A minibinder for a DUF6318 domain-containing protein

The starting design is a helical minibinder of 67 residues, set against a DUF6318 domain-containing protein from Intrasporangiaceae. All structures and binding outcomes here are predictions drawn from modeled interfaces, with nothing measured.

Target: MPPTTASPTTNEDPVLAKIPKEARPETPEGAKAFANFYMKQVNQAFTEAEPSVLEGLASADCKMCKAFHEGAKDLEQRGIHHKGQSIEPTSVSVQQYDDAVRTVLVWTTQHSVPVVDEKGQKVDQTKSGKGIFLATLTFDKRWQIQRLQVAK

Starting design: QELAAALIMSPSTLIRFLRNNYGDEAEEFWEKLGMTEEEVARRFGEMSSEEQEAFIDEFEAFLEENR

In silico complex, binder last:
């Protein structure tokens, strides 16, 4: 049992338990931490071939979040995974933060890594590059990704 | 714009994502290119990042034309 300082009425919320403490507050700092965390979870979903690490972190309306979940599920079904970190969030900045709109920019480095099967045989390779994602966030008891776009 | 975020996935994962989500429309696009899905995935993986973006733009334009 973790320390009893967790939220008393919903400390068994499995999605909230996934979210690091710094990414829980409804603040600009919490929004930044959550967006960073989400991109790390995308990387983990691909490295582990484990779509479940993404579940509950995004709205059903987030088309690209659905794509990442389905991509991880595809990796899992094919018995393959990314061998190494392909997605590295490097910097996060609030673009807009008010009662109606919460958007965060996430600078991301993409590393080229092999995609391998359980025998270690390479079946694909990711691309290297740099990019910026624009994450639109909502807060209802916890943060969620509402929309994810390439900003540049 | 939204499909461009999918480019962080591996080439084969992205092409399979398109097939799984667009079904017959994706298959029609492969046929327009004169390629099997396997050939599309292989060629897509050989593309530069800029070529991959253009491919996704062409696919989106194809979807819009077929509406």

The binder's first helix rests on target Met64, and the following loop puts Ile8 and Met9 into a largely hydrophobic patch around target Phe46, Phe68, Ile87 and Phe133. Binder Ser10 and the second helix meet a more polar surface, including target Glu70, Asp74, Arg78 and Asp124. Farther along, the backbone at binder Gly45 and Met47 hydrogen-bonds to target Lys127. Each design makes swaps in the parent sequence, meaning the best binder so far.

The design with Val40 to Ala and Ala61 to Arg is predicted to bind on par with the parent sequence. Neither position keeps steady contact with the target before or after, and the swaps are not kept.

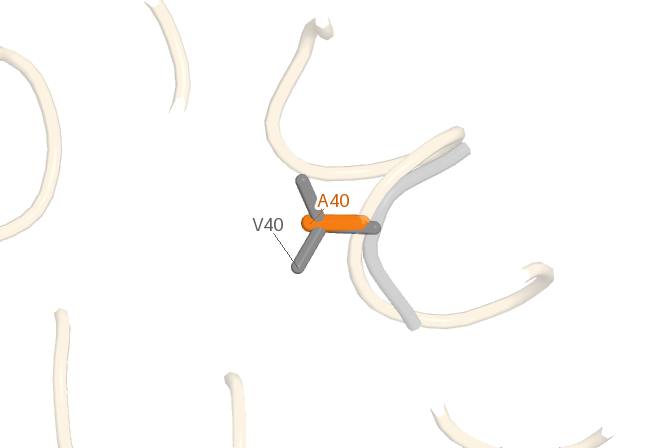
Val40 to Ala, with the old side chain gray, the new one orange and no target residue (blue in close-ups) near enough to draw. In every panel, a dashed line is a polar contact in that particular model; only those that persist from model to model count as bonds in the text.

Checked in silico, Gln1 to Lys, Glu2 to Asp, Leu3 to Asp and Ile8 to Met look like a downgrade. The shorter Asp2 loses the salt bridge to target Arg147 and the packing on target Met64. Met8 gives up target Phe68, while binder Met9 leaves target Phe46. Thinner hydrophobic packing may explain part of the loss.

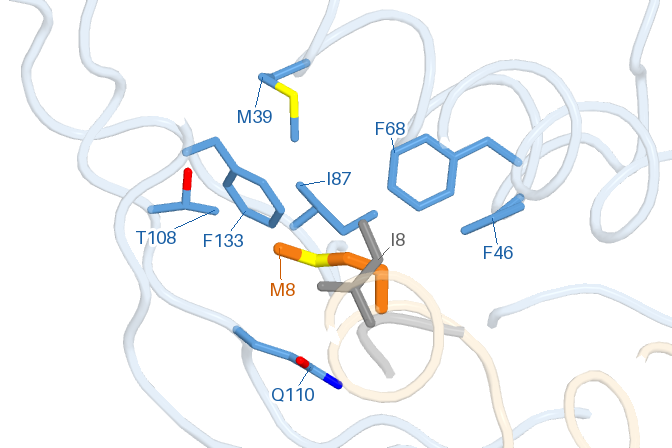
Ile8 to Met among target Phe46, Phe68, Ile87, Gln110 and Phe133.

Against the parent sequence, a design with Glu2 to Asp, Leu3 to Glu, Glu46 to Arg and Met47 to Gly loses on predicted binding. The bridge to target Arg147 again disappears, as do the backbone hydrogen bonds from binder positions 45 and 47 to target Lys127. Glycine may leave that loop too flexible to hold them.

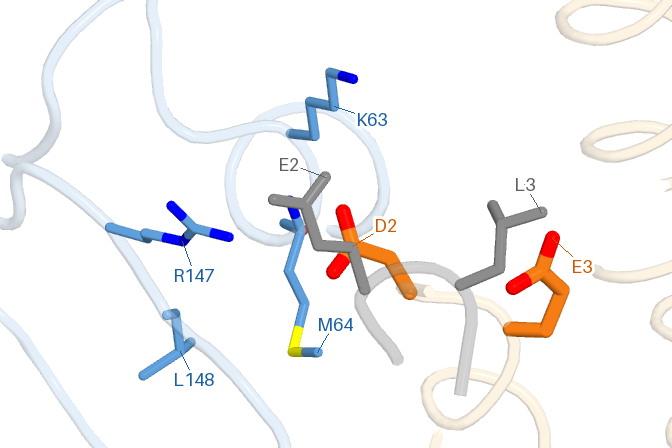
Glu2 to Asp and Leu3 to Glu near target Lys63, Met64, Arg147 and Leu148.

The design with Pro11 to Ser and Phe17 to Trp is expected to bind more weakly than the parent sequence. Ser11 gains a backbone hydrogen bond to target Asp124. Trp17 keeps the packing on target Ala67 and Glu70 and adds a hydrogen bond to the latter. These contacts do not explain the decline.

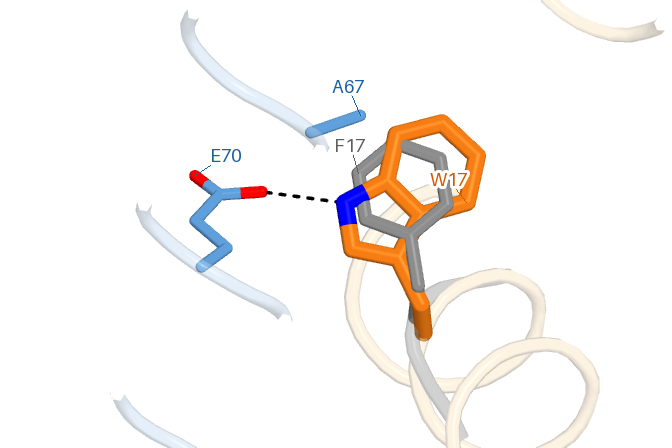
Phe17 to Trp beside target Ala67 and Glu70.

Modeled together, Glu2 to Asp, Ala5 to Gly, Ile8 to Phe and Phe17 to Leu look like an upgrade. Phe8 retains target Phe68, Ile87 and Gln110 and trades target Phe133 for Val42 and Phe46, suggesting that a ring fills this hydrophobic patch better. Leu17 preserves the packing on target Ala67 and Glu70, and binder Thr13 gains a hydrogen bond to target Asp74. Asp2 and Gly5 only graze the target, so Phe8 is a plausible contributor, though its effect is not isolated. All four swaps enter the parent sequence.

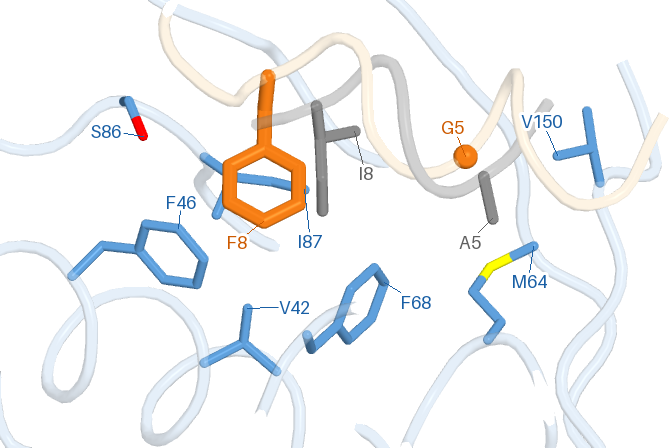
Ile8 to Phe and Ala5 to Gly with target Val42, Phe46, Met64, Phe68 and Ile87.

Against this new parent sequence, Ser10 to Leu, Pro11 to Tyr, Met47 to Leu and Ser49 to Glu are expected to lose heavily on binding. The variant cannot be placed reliably, so its contacts are unknown. Leucine lacks the hydroxyl with which Ser10 bonds to target Asp124, and tyrosine may crowd the spot where Pro11 meets that same residue. The bond from Ser49 to the backbone of target Ser128 is also at risk.

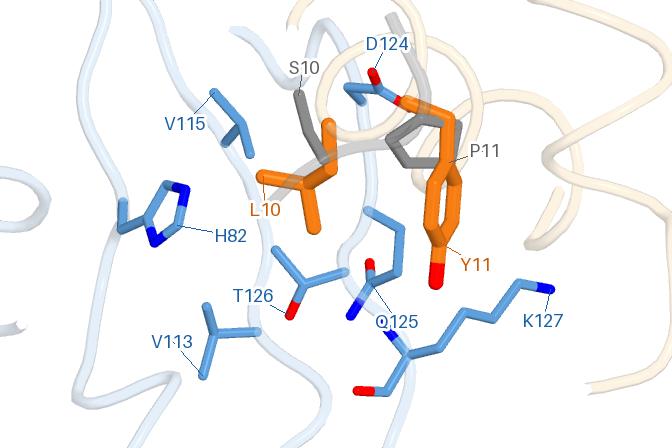
Ser10 to Leu and Pro11 to Tyr, laid onto the parent's pose near target His82, Val115 and Asp124.

The design with Leu17 to Asn and Met47 to Ile is predicted to bind far more weakly than the parent sequence. Ile47 keeps the backbone bond to target Lys127, but polar Asn17 only brushes target Ala67 and Glu70, where leucine packs. Binder Phe8 also shifts from target Val42, Phe46 and Phe68 to Phe133, so the cost may extend beyond the swapped positions.

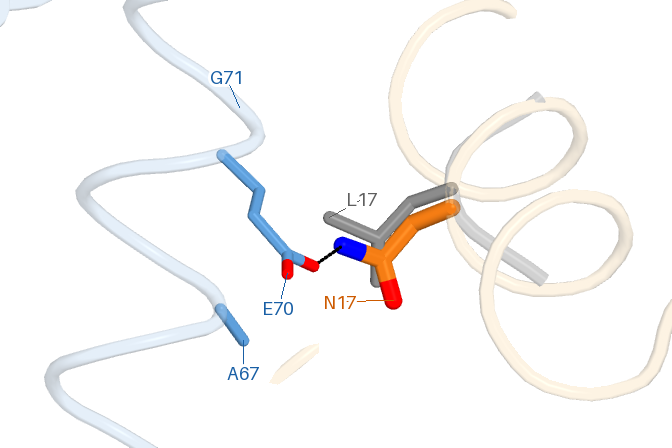
Leu17 to Asn beside target Ala67, Glu70 and Gly71.

In silico, Gly5 to Arg with Arg16 to Phe looks like a large downgrade. No dependable pose emerges. Phenylalanine cannot reproduce the salt bridge from Arg16 to target Asp74, and Arg5 brings bulk and charge where glycine lies close to target Met64, Phe68 and Phe133. Either could be responsible.

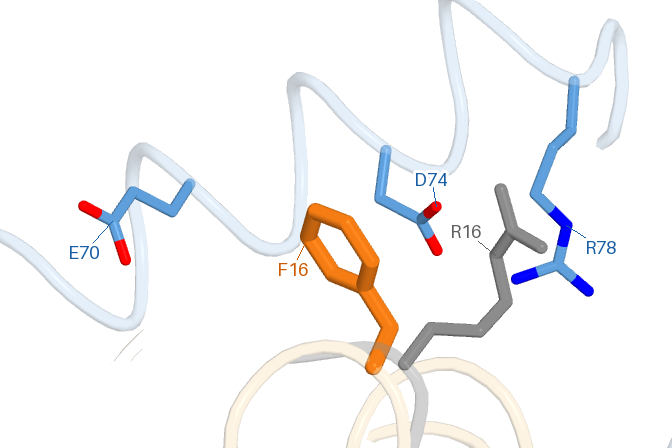
Arg16 to Phe near target Glu70, Asp74 and Arg78.

Compared with the parent sequence, Met9 to Leu, Thr13 to Tyr, Arg16 to Tyr and Met47 to Glu lose on computed binding by a wide margin. The new placement is uncertain. In the parent, Met9 and Thr13 both lie against target Gly71, and Thr13 hydrogen-bonds to target Asp74 and Arg78. A tyrosine probably cannot fit so close to the target helix, and Tyr16 also forfeits the salt bridge.

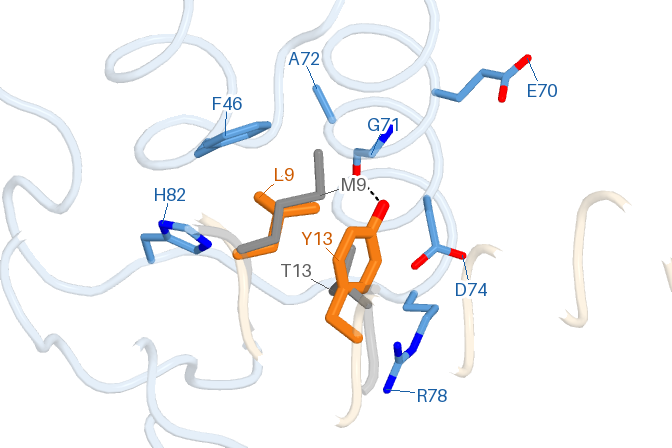
Thr13 to Tyr and Met9 to Leu with target Phe46, Gly71, Asp74 and Arg78.

The design with Phe8 to Leu, Thr13 to Tyr, Leu17 to Met and Gln52 to Gly is expected to bind much more weakly than the parent sequence. With no trustworthy pose, the reasons are inferred from the old contacts. Leu8 offers less surface to the hydrophobic patch, Tyr13 again displaces a compact hydrogen-bonding residue, and Gly52 has no side chain to lay against target Lys127.

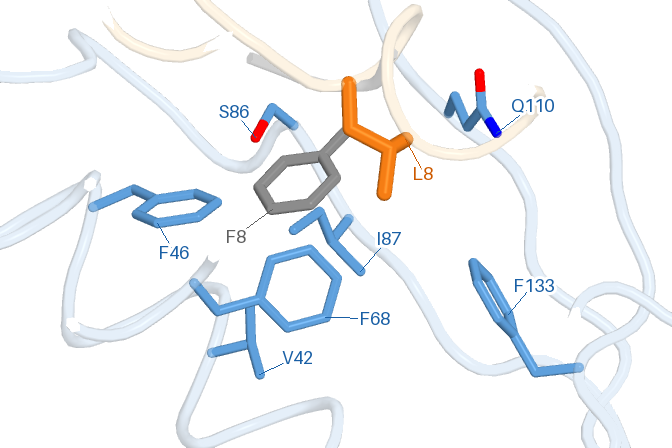
Phe8 to Leu among target Val42, Phe46, Phe68, Ile87 and Gln110.

Checked computationally, Ser10 to Tyr, Ser12 to Tyr, Thr13 to Glu and Gly45 to Lys look like a severe downgrade. The model finds no convincing placement. Both parent serines hydrogen-bond to target Asp124, and Ser12 also reaches target Arg78. Large rings probably disrupt this close network, while Glu13 would put a negative charge beside target Asp74.

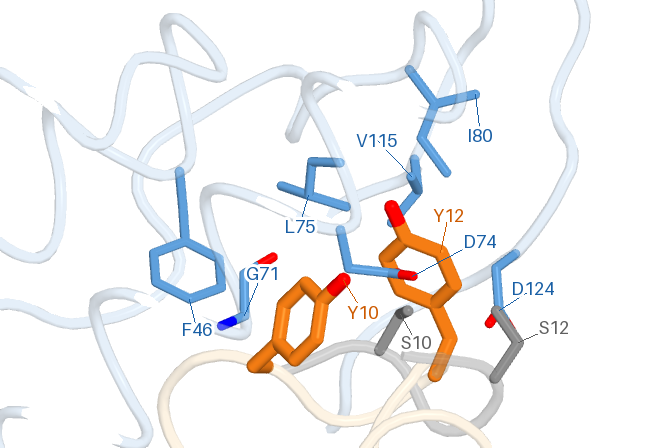
Ser10 to Tyr and Ser12 to Tyr, laid onto the parent's pose near target Asp74, Leu75, Val115 and Asp124.

Against the parent sequence, Gln1 to Ile, Phe8 to Ile, Pro11 to His and Arg16 to His are predicted to lose badly on binding. Ile8 regains target Phe133 but gives up target Val42 and Phe46. His16 hydrogen-bonds to target Asp74 and Arg78 in place of the salt bridge, and binder Thr13 loses its bond to that arginine. New contacts from Ile1 to target Ala67 and from His11 to target Lys127 apparently do not compensate.

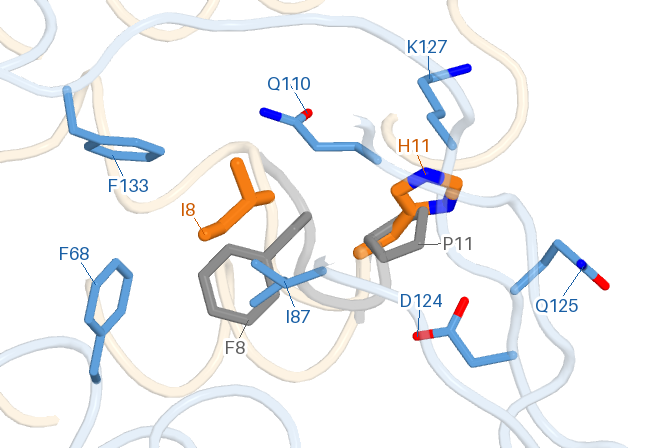
Phe8 to Ile and Pro11 to His with target Phe68, Ile87, Asp124, Lys127 and Phe133.

The design with Gln1 to Arg, Gly5 to Glu, Arg16 to Tyr and Met47 to Phe is expected to show far weaker binding than the parent sequence. Its pose is unresolved. It again combines a charge at position 5, facing hydrophobic target residues, with removal of the arginine that pairs with target Asp74, so those possible costs remain entangled.

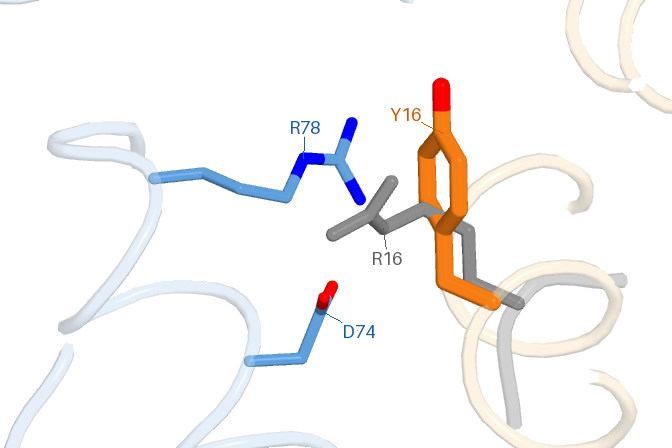
Arg16 to Tyr beside target Asp74 and Arg78.

When modeled, Leu17 to Asn with Asn21 to Leu looks like a downgrade. Both new side chains rest on target Ala67 and Glu70, and Asn17 bonds to the alanine's backbone, but the hydrogen bond from Asn21 to target Glu70 is gone. Binder Ser12 loses its bond to target Arg78 and its backbone bond to target Asp124, while binder Thr13 leaves target Gly71. The second helix may be seated less well.

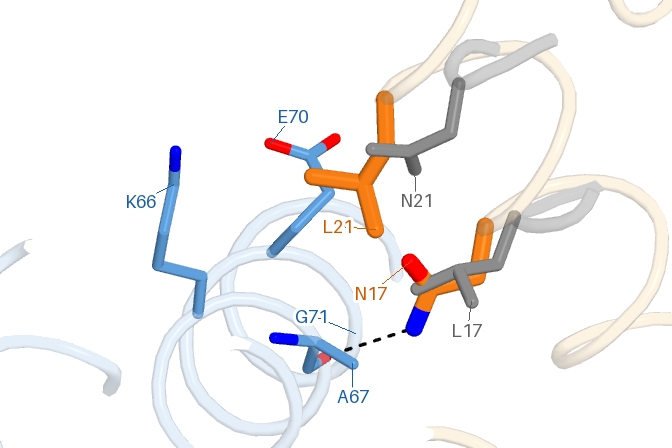
Leu17 to Asn and Asn21 to Leu near target Lys66, Ala67, Glu70 and Gly71.

Relative to the parent sequence, Gln1 to Asn with Pro11 to Val loses heavily on predicted binding. No reliable complex emerges. In the parent, Gln1 only skims target Val150, whereas Pro11 sits against target Asp124. Proline's rigidity at the start of the second helix may help position the serines on either side.

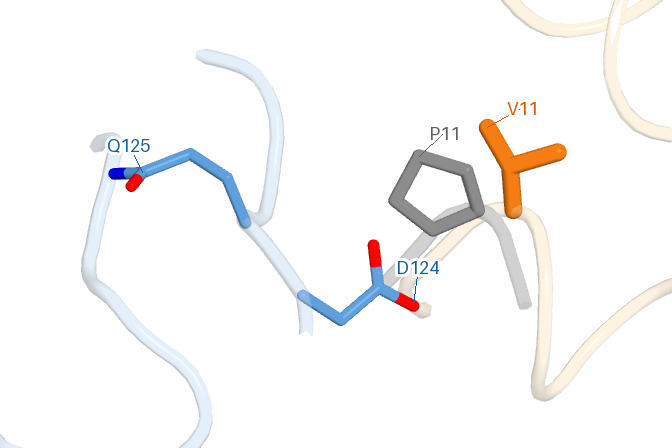
Pro11 to Val beside target Asp124 and Gln125.

The design with Glu27 to Val and Arg42 to Lys is predicted to bind more strongly than the parent sequence. Neither position has a lasting target contact in either form. Binder Ser10 gains packing on target Val115, but the contacts do not show how these swaps help. Both are carried forward.

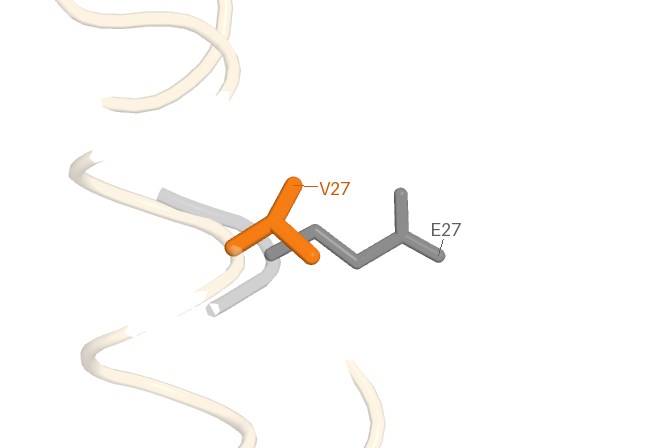
Glu27 to Val, with no target residue near enough to draw.

Checked in silico, Ala6 to Leu with Asn20 to Lys looks like a large upgrade on the updated parent sequence. Where alanine scarcely reaches target Phe68, Leu6 packs against both that ring and target Ala67. Binder Asp2 now rests on target Met64, and binder Phe8 and Ser10 gain backbone hydrogen bonds to target Ser86 and His82, respectively. Ser10 stops packing on target Asp124 but keeps its hydrogen bond there. Position 20 stays out of steady contact, so better hydrophobic filling by Leu6 is the likelier explanation, though the swaps are not tested apart. Both are kept.

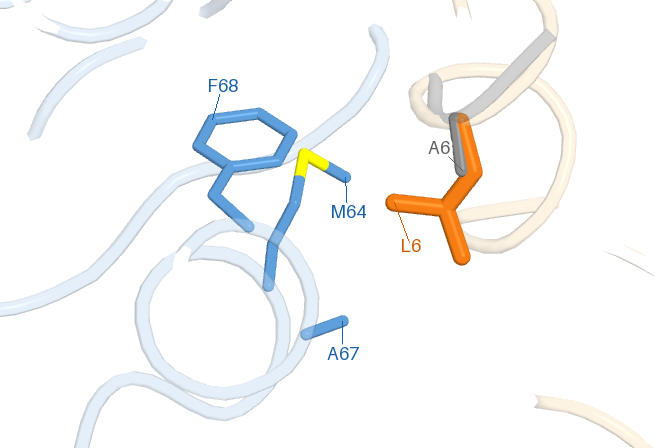
Ala6 to Leu with target Met64, Ala67 and Phe68.

This design is the best overall and is predicted to bind far better than the start. It carries Asp2, Gly5, Leu6, Phe8, Leu17, Lys20, Val27 and Lys42.

Final design: QDLAGLLFMSPSTLIRLLRKNYGDEAVEFWEKLGMTEEEVAKRFGEMSSEEQEAFIDEFEAFLEENR

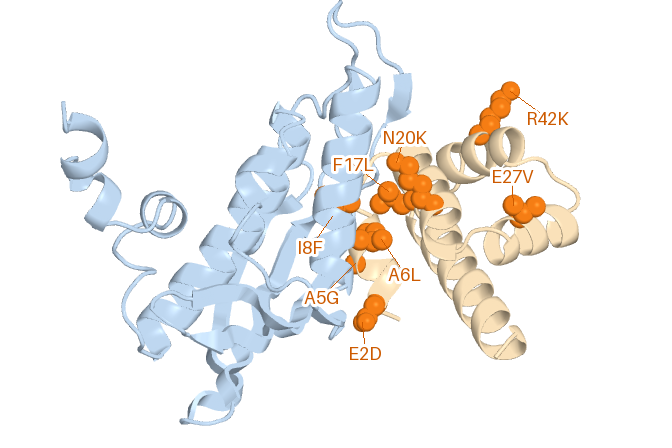
The final complex, with the target pale blue, the binder pale orange and side chains that differ from the start as orange spheres.

The predictions favor a binder that fills the patch around target Val42, Phe46 and Phe68 with an aromatic ring at position 8, supported by Leu6 and Met9. They also favor a hydrophobic Leu17 against target Ala67, with Asn21 bonding to target Glu70. Facing target Asp74, Arg78 and Asp124, the preferred binder residues are small hydroxyl-bearing Ser10, Ser12 and Thr13, rigid Pro11 and positively charged Arg16. The binder backbone at positions 45 and 47 should stay within bonding reach of target Lys127.

The predictions disfavor bulk at binder positions 10, 12 and 13, charge at 5, asparagine at 17, glycine at 47, and replacement of Phe8, Pro11 or Arg16. Each of these cautions comes from swaps made in combination, so none is established for a single residue alone.